Tuning a nanobody against a ChrR-like cupin domain-containing protein

The surface this nanobody covers on its target, a ChrR-like cupin domain-containing protein, includes a strand with backbone groups open to hydrogen bonding. A helix bearing charged side chains lies beside it, and nearby loops mix nonpolar and polar residues.

Target sequence: MSVMLCTAESQKTHGSAARDRITLPYPKFQKLDPIPWRPWVMDGVQYKLLSVNSRTGGFTCMLKVLPGVEAPIHHHLGAIEVMVMEGDICYEDADIGGPGDYMFEPAGDIHQPRTKAGCVLFCVFDGPIAGLAPDGSIAGIVDYKVMLEMAARDGVAEGVHR

Starting nanobody sequence: ELQLVESGGGLVQAGGSLTVSCAASGDLFSNYLMGWSRQAPGKERELVAEITALDSTNYADTVKGRFTISRDNAKNTLYLQMNSLKPEDTAMYYCAAAPFSGSVGGYRHWGQGTQVTVSG

Folding the sequences together gives this model.
């Protein structure tokens, strides 16, 4: 069998001359296992940054929530899409998500998810998130730029799709 | 990377005034909750003042009415104006930044500090 779908030759050409004048990166698979987990902005949560969206201020990451963690109350300015990859997570007592389950958190929604055994989540943040000061006002704003700087400081920014 | 460098410390007489400054690197200064903490010899570090990304301020009771925190996002600079200084204000003053909140995740970026000594 001599036909290979992912040859170097097929990767070099993608269409018309108009596409040749647009400087776009080729899509590449990002290998996640070699990327170390790093502490995130929430205590007991670790992250791997996958991509950022400068138009929305949002970002996509894997989150690992350590056993016994309750996420703090926070404000998010865009929707959050969550896929459970490992473990279990509970937003409300009767609503338990496990591997393969999907949750859509609307913009402005406030939840306090928790996990007993820990979990790993694939998360798409459609906009920035914000921590709260004790008076309920917005304290710090975590957008795509903060996530990129955090990943750079943590030595895990290489390969992040931008 | 966010880096913080304090300046403006020194020796001042009781009742006097002093402004300390903190220069921040990069273009993320405006995203951060910023704060000033101090540590006197033999004491734990304490938060003195903070200013949110939206310019809301909070002060320790021991400095309310005497200290003013401010930020200039165009210059990436944080300020602490200290008036009516007392000998108990003597401490190393540290600039700090939190990407999320002061309580959750906490202050994660710290400067090296600038010494304020109040005599008198």
């Amino acid at each position: 069998m001599s036909v290979m779908l992912c040859t170097a030759e097929s990767q070099k050409t993608h269409g018309s001359a108009a596409r040749d004048r647009i400087t776009l990166p080729y899509p590449k698979f990002q290998k996640l296992d070699p990327i170390p987990w790093r502490p995130w902005v929430m205590d007991g949560v670790q992250y791997k940054l996958l991509s950022v969206n400068s138009r929305t201020g949002g970002f996509t990451c894997m989150l690992k929530v350590l056993p016994g963690v309750e996420a703090p109350i926070h404000h998010h300015l865009g929707a959050i899409e969550v896929m459970v990859m490992e473990g279990d997570i509970c937003y409300e007592d009767a609503d338990i998500g496990g591997p393969g389950d999907y949750m859509f958190e609307p913009a402005g929604d406030i939840h306090q998810p928790r996990t007993k055994a820990g979990c790993v989540l694939f998360c798409v943040f459609d906009g920035p998130i914000a921590g709260l000061a004790p008076d309920g006002s917005i304290a710090g704003i975590v957008d795509y730029k903060v996530m990129l700087e955090m990943a750079a400081r943590d030595g895990v920014a290489e390969g992040v799709h931008r | 990377e966010l880096q913080l460098v304090e300046s403006g410390g020194g020796l001042v007489q009781a009742g006097g005034s002093l402004t300390v400054s903190c220069a921040a690197s990069g273009d993320l200064f405006s995203n951060y909750l910023m704060g000033w903490s101090r540590q006197a010899p033999g004491k734990e570090r304490e938060l003195v003042a903070e200013i949110t990304a939206l310019d809301s301020t909070n002060y320790a009771d021991t400095v309310k009415g005497r200290f003013t925190i401010s930020r200039d996002n165009a210059k990436n600079t944080l300020y602490l104006q200290m008036n009516s200084l007392k000998p108990e204000d003597t401490a190393m003053y540290y600039c700090a930044a939190a990407p999320f909140s002061g309580s959750v995740g906490g202050y994660r970026h710290w400067g090296q500090g600038t010494q304020v000594t109040v005599s008198g």

Of the binder's three recognition loops, CDR1 meets the target's helix around V146 and its strand at I141, CDR2 lies against target I138 and A139, and CDR3 reaches target V41 and its surroundings. Numbering is sequential along each chain. All structures and effects here come from computation, not experiment. Each round mutates the template, meaning the best design so far.

1. Applied to the template, P99Y with R108M is predicted to disfavor binding. In CDR3, tyrosine extends proline's contact with target V41 to G140, I141, V142 and V146. Methionine still touches target V41 but cannot make arginine's hydrogen bonds to the backbone of W40 and V41, and binder F100 loses its backbone bond to target G140. The polar losses may outweigh the added packing, though neither mutation is tested alone. The template stays.

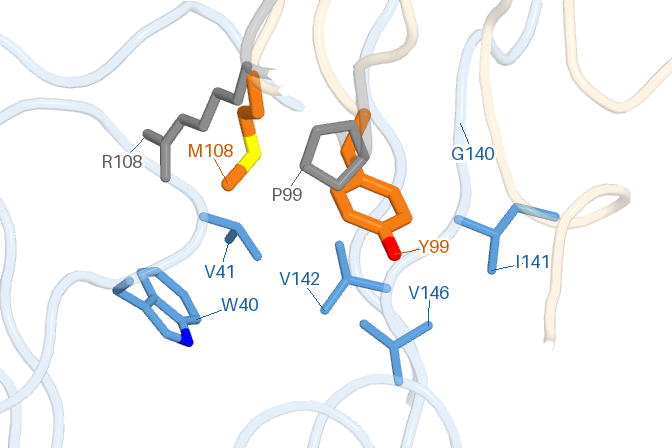
P99Y and R108M near target W40, V41 and I141, with old side chains in gray, new ones in orange and target residues in blue. Only one of the repeated predictions is pictured each time, with dashes for its possible hydrogen bonds; some don't hold up in repeat predictions, and the text doesn't count them.

2. Flag on L33D with A53M: a large predicted affinity loss. In the template, L33 in CDR1 rests on target A139, while A53 in CDR2 pairs with that residue's backbone and touches target I141. The variant cannot be placed reliably, so its contacts are unknown. A charge against a nonpolar patch, or a long side chain beside the strand, could be responsible.

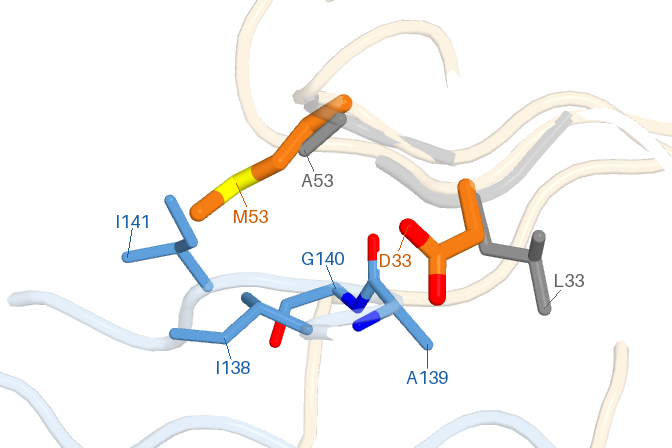
L33D and A53M overlaid on the template's pose, beside target I138 through I141.

3. N31V and G105W, within the binding loops, strongly disfavor modelled binding to the target. N31 in CDR1 hydrogen-bonds to target D143 and the I141 backbone, and G105 in CDR3 only grazes target V41 and D43. No dependable complex emerges. Valine lacks asparagine's bonding amide and tryptophan needs far more room than glycine, so either might be at fault.

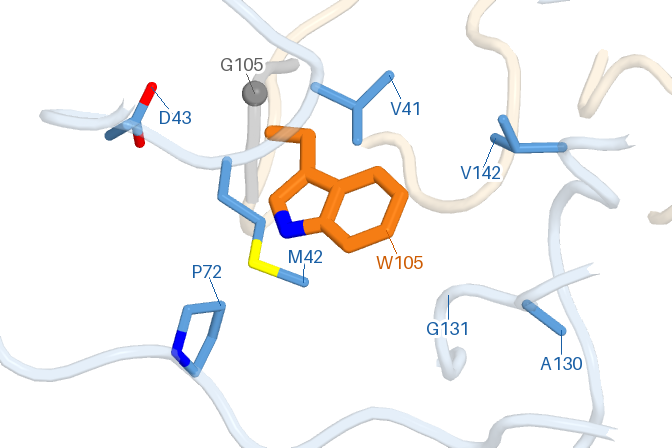
G105W overlaid on the template's pose, near target V41, M42, D43 and P72.

4. Applied to the template, L28G with T52L is expected to weaken binding greatly. L28 in CDR1 lies against K145, V146 and E149 of the target helix. T52 in CDR2 contacts target I138 and A139 and hydrogen-bonds to the I138 backbone. The variant's position is uncertain, but glycine removes a packing side chain and leucine removes a hydroxyl, both plausible costs.

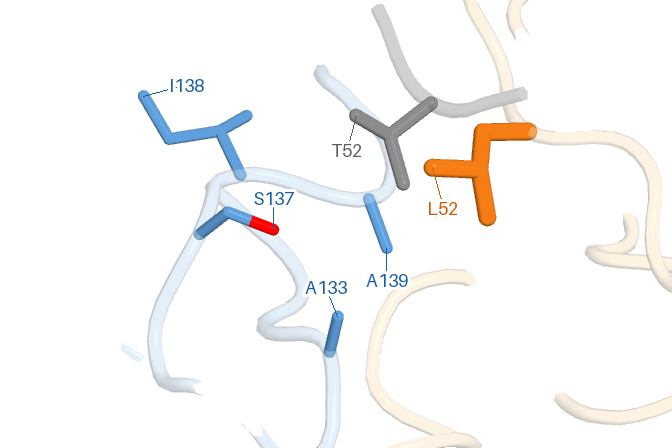
T52L beside target A133, S137, I138 and A139.

5. Flag on A53V: a predicted affinity gain. Valine keeps this CDR2 position's backbone pairing with target A139 and its contact with I141, and adds packing against I138 and A139. Binder P99 also gains a backbone bond to target I141. A modestly larger nonpolar side chain seems to fill spare room without disturbing the pairing. A53V joins the template.

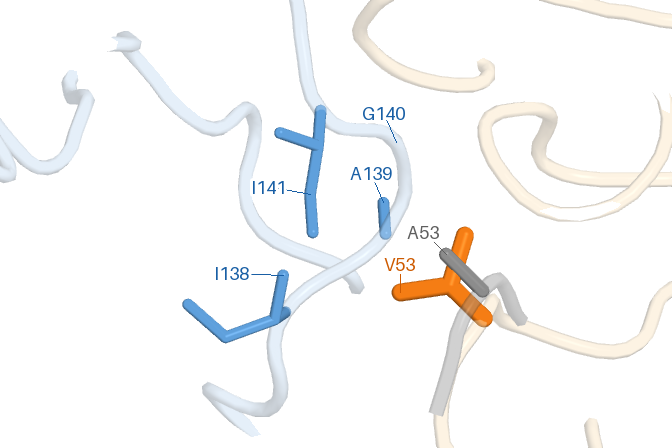
A53V beside target I138, A139, G140 and I141.

6. Y32F and L33R, within CDR1, strongly disfavor computed binding. Binder Y32 hydrogen-bonds to target E149, and phenylalanine lacks the hydroxyl suited to that job. Arginine puts a long, charged side chain where leucine meets the small target A139. With no trustworthy structure for the variant, either remains a possible cause.

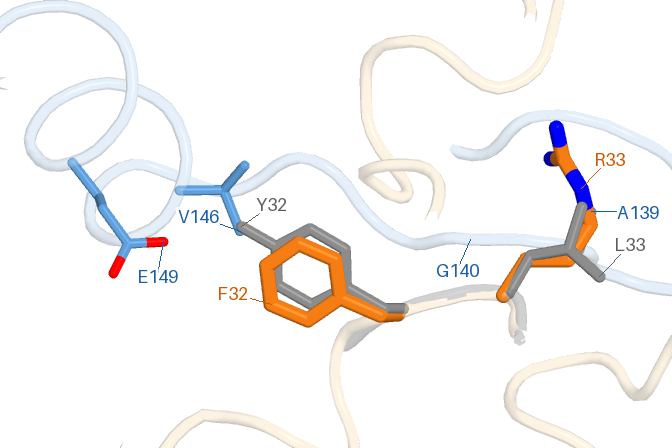
Y32F and L33R overlaid on the template's pose, near target A139, V146 and E149.

7. Applied to the template, L28R is predicted to disfavor binding sharply. The variant has no well-defined placement, but this single mutation ties the loss to one CDR1 position. Leucine contacts target K145, V146 and E149. Although the glutamate might seem to invite arginine, the site probably rewards a fit against valine and the carbon stems of its charged neighbors, and the lysine may repel another positive charge.

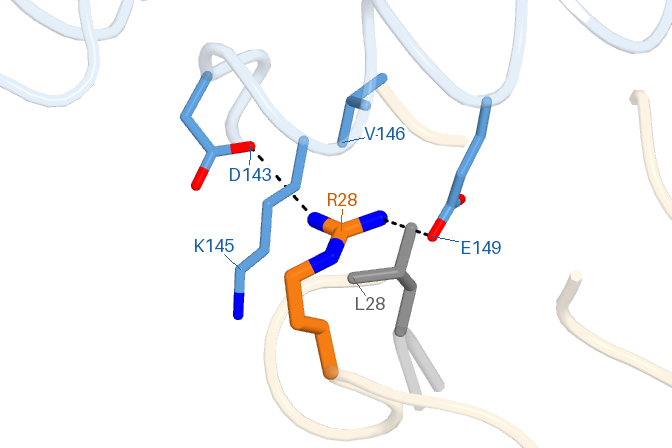
L28R beside target D143, K145, V146 and E149.

8. Flag on R108L: a large computed affinity loss. Arginine in CDR3 hydrogen-bonds to the backbone of target W40. Leucine instead settles against target M150 and R153, while binder H109 gains contact with target E149. The new packing apparently does not compensate for leaving position 108 without any hydrogen bond to the target.

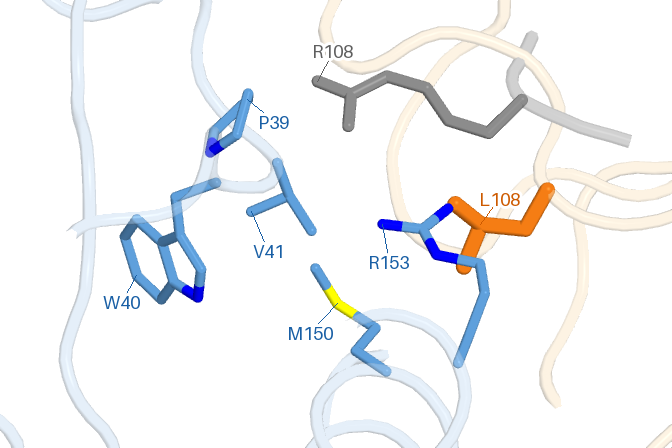
R108L with target W40, V41, M150 and R153.

9. T52W in CDR2 and F100H in CDR3 together strongly disfavor predicted binding. Binder F100 nestles among target V41, M42, H74, I129, A130, G131 and V142, a largely nonpolar site that may suit polar histidine poorly. Tryptophan adds bulk and removes the threonine that bonds to the target's I138 backbone. The variant's binding mode is unresolved, and the effects cannot be separated.

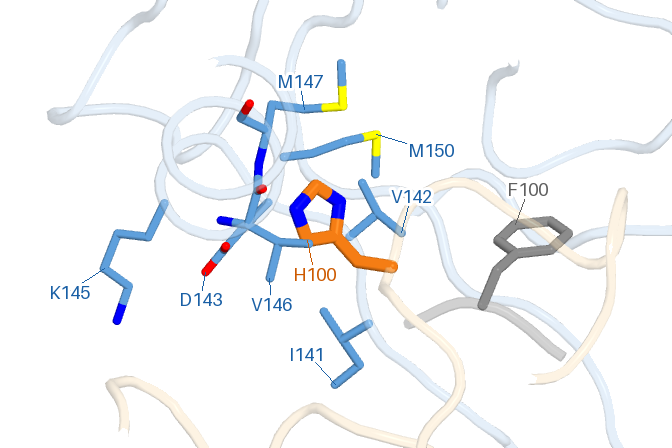
F100H overlaid on the template's pose, with target I141, V142, V146 and M150.

10. Applied to the template, A98G with P99F is predicted to favor binding. In CDR3, proline's backbone bond to target I141 gives way to phenylalanine packing across V41, G140, I141, V142 and V146. Binder R108 gains a salt bridge to target D43, although binder L2 loses a backbone bond and F100 some packing. The ring covering nonpolar surface is a likely benefit. Position 98 makes no steady contact either way, but glycine may help the loop adjust. Both mutations enter the template.

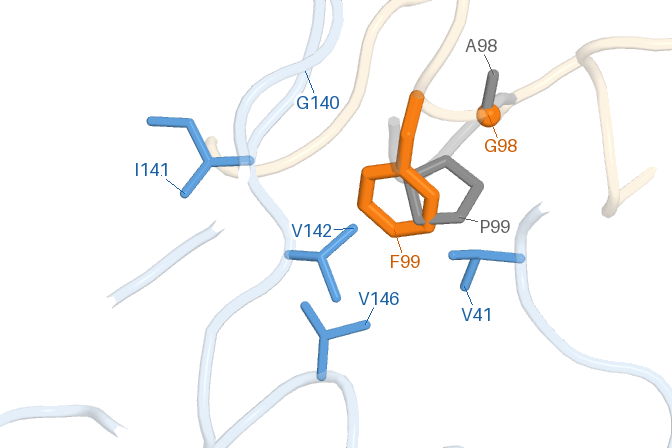
A98G and P99F near target V41, I141, V142 and V146, with the old binder overlaid on the new pose.

11. Flag on L54E with R108T: an expected affinity gain. In CDR2, leucine only brushes target I138, whereas glutamate lies against S137 and I138 and hydrogen-bonds to the I138 backbone. In CDR3, threonine gives up arginine's bonds to target W40, V41 and D43, but still touches V41 and bonds through its own backbone to R153. Binder L33 and V53 gain backbone bonds to target A139 and I138 respectively, suggesting closer pairing along the strand. Both mutations are kept, and the credit belongs to the pair.

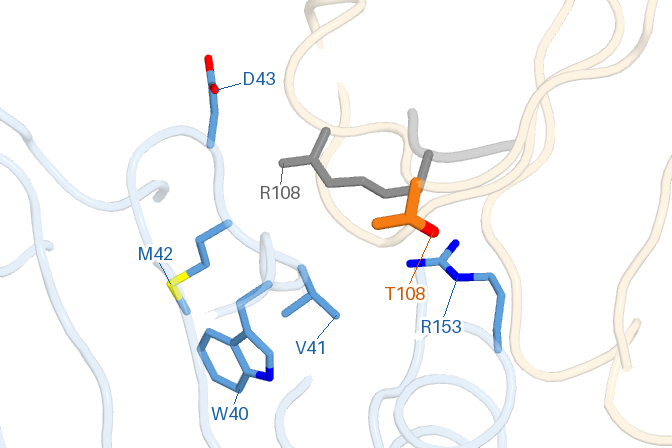
R108T with target W40, V41, D43 and R153.

12. E54L in CDR2 and G98H in CDR3 strongly disfavor modelled binding to the target. Restoring leucine removes the glutamate that bonds to target I138. Histidine puts a ring where glycine just skims target G140, and may crowd the loop. Both explanations are tentative because the variant finds no convincing position on the target.

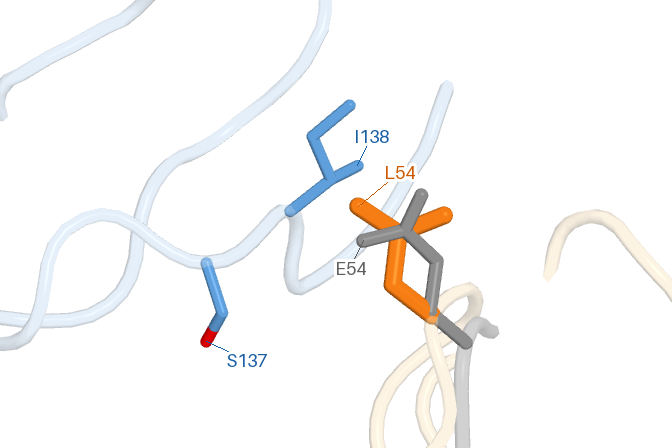
E54L beside target S137 and I138.

13. Applied to the template, V53A with F99P is computed to weaken binding greatly. These reversions trim the valine lying on target I138, A139 and I141 and remove the ring that reaches target V41, V142 and V146. The new contacts cannot be assigned, but the result agrees with rounds 5 and 10 in suggesting that this nonpolar surface rewards coverage.

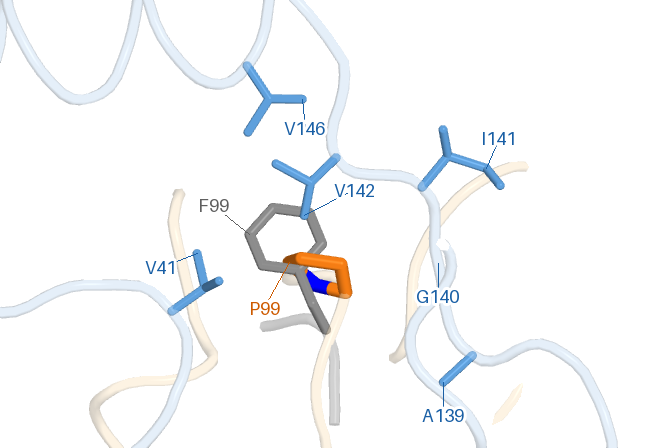
F99P near target V41, G140, I141, V142 and V146.

14. Flag on N31V with F99L: a large predicted affinity loss. Valine in CDR1 preserves backbone pairing with target I141 but loses asparagine's side-chain bonds to I141 and D143. Leucine in CDR3 retains most of phenylalanine's contacts, yet binder positions 28, 31 and 99 all stop packing against target V146. Backbone pairing alone seems insufficient once the polar bonds and the grip on the helix are lost.

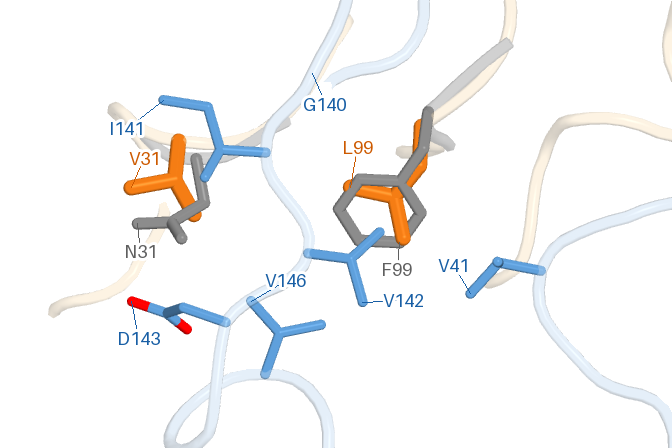
N31V and F99L near target V41, I141, D143 and V146.

15. L28I in CDR1 and G98S in CDR3 are predicted to disfavor binding to the target. Isoleucine keeps leucine's contacts with target K145 and E149 but misses V146, so side-chain shape may matter even at equal size. Serine makes no lasting contact where glycine grazed target G140. Elsewhere, some backbone bonds rearrange, binder Y32 loses its bond to target E149, and binder F100 leaves target H74.

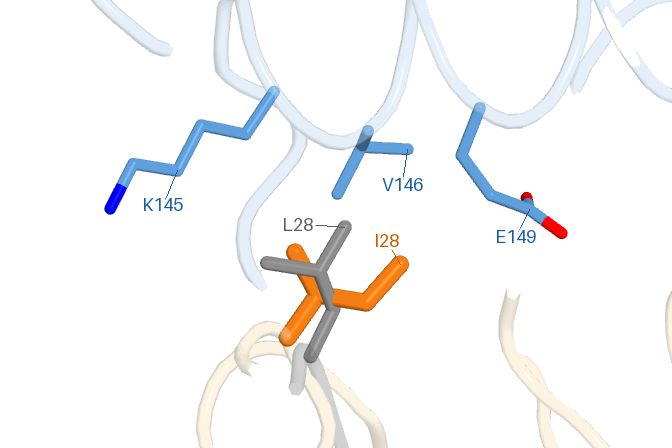
L28I beside target K145, V146 and E149.

16. Applied to the template, L28W with L33Y is expected to disfavor binding strongly. Both CDR1 rings touch the same target residues as the leucines they replace, but position 33 loses its backbone pairing with target A139. Bonds from binder L2 and Y32 to target E149 also disappear, as does that from binder T108 to target R153. The added bulk may nudge the binder out of alignment.

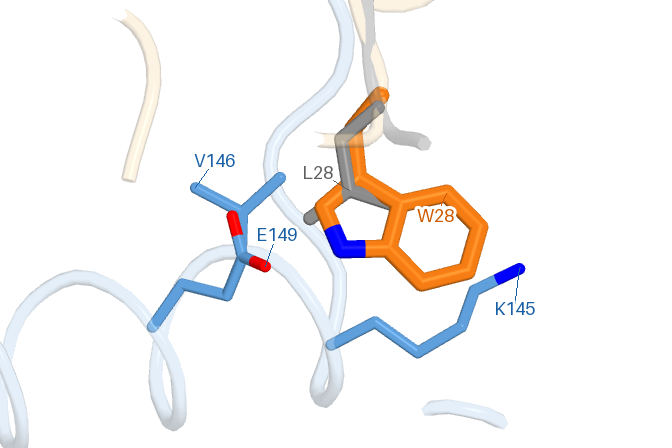
L28W beside target K145, V146 and E149.

17. Flag on Y32M with S101W: a modelled affinity loss. In CDR3, tryptophan packs against target A133 and P134, which serine hardly reaches. In CDR1, methionine loses tyrosine's hydrogen bond to target E149 and only brushes A139, while binder V53 slips off target I141. These losses appear to outweigh the new packing and the contacts gained elsewhere, and the template stays.

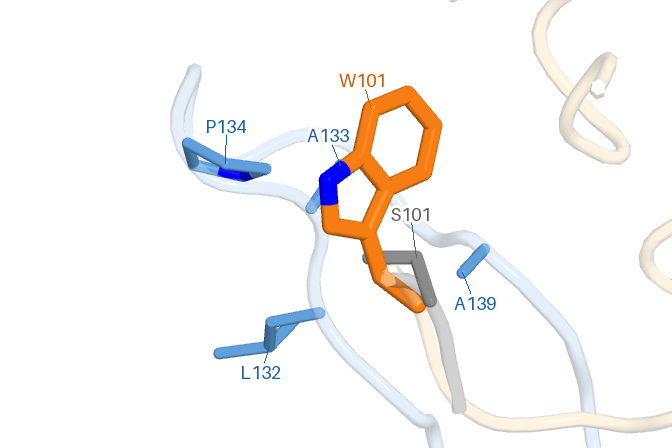
S101W beside target L132, A133, P134 and A139.

The best design overall is the template from round 11. It carries A53V, L54E, A98G, P99F and R108T, has a confidently modelled interface, and is predicted to bind far better than the start.

Final nanobody sequence: ELQLVESGGGLVQAGGSLTVSCAASGDLFSNYLMGWSRQAPGKERELVAEITVEDSTNYADTVKGRFTISRDNAKNTLYLQMNSLKPEDTAMYYCAAGFFSGSVGGYTHWGQGTQVTVSG

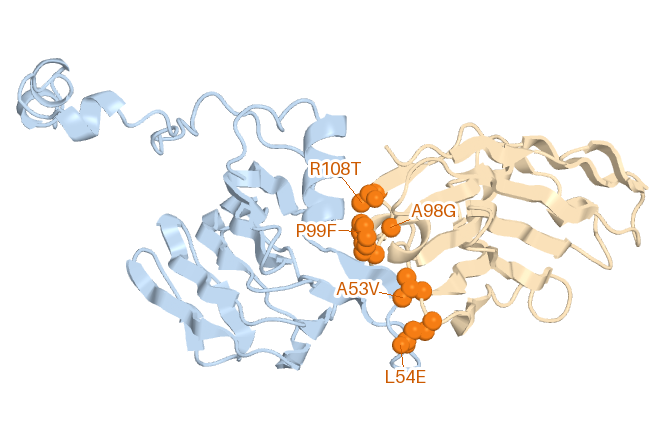
The whole final complex, with the target in pale blue, the binder in pale orange and side chains that differ from the start as orange spheres.

The predictions favor a binder that pairs its backbone with target I138, A139 and I141 through positions 31, 33 and 53, and covers the nonpolar surface nearby. That means leucine at 33, valine at 53, and phenylalanines at 99 and 100 around target V41, with glycine at 98. Against the target helix, they favor leucine at 28, reaching target V146.

Polar binder residues complete the preferred interface: N31 bonds to target I141 and D143, Y32 to target E149, E54 to the target's I138 backbone, and T108 and H109 to target R153. Only A53V, L28R and R108L are tested alone, so the other preferences rest on paired mutations and modelled contacts.

The predictions argue against arginine at 28 and leucine at 108. Less directly, they discourage charge at 33, extra bulk at 28, 33, 52 or 98, and removing the hydrogen-bonding groups at 31 and 32. Added packing looks most promising where it leaves the backbone pairing and the helix contacts intact.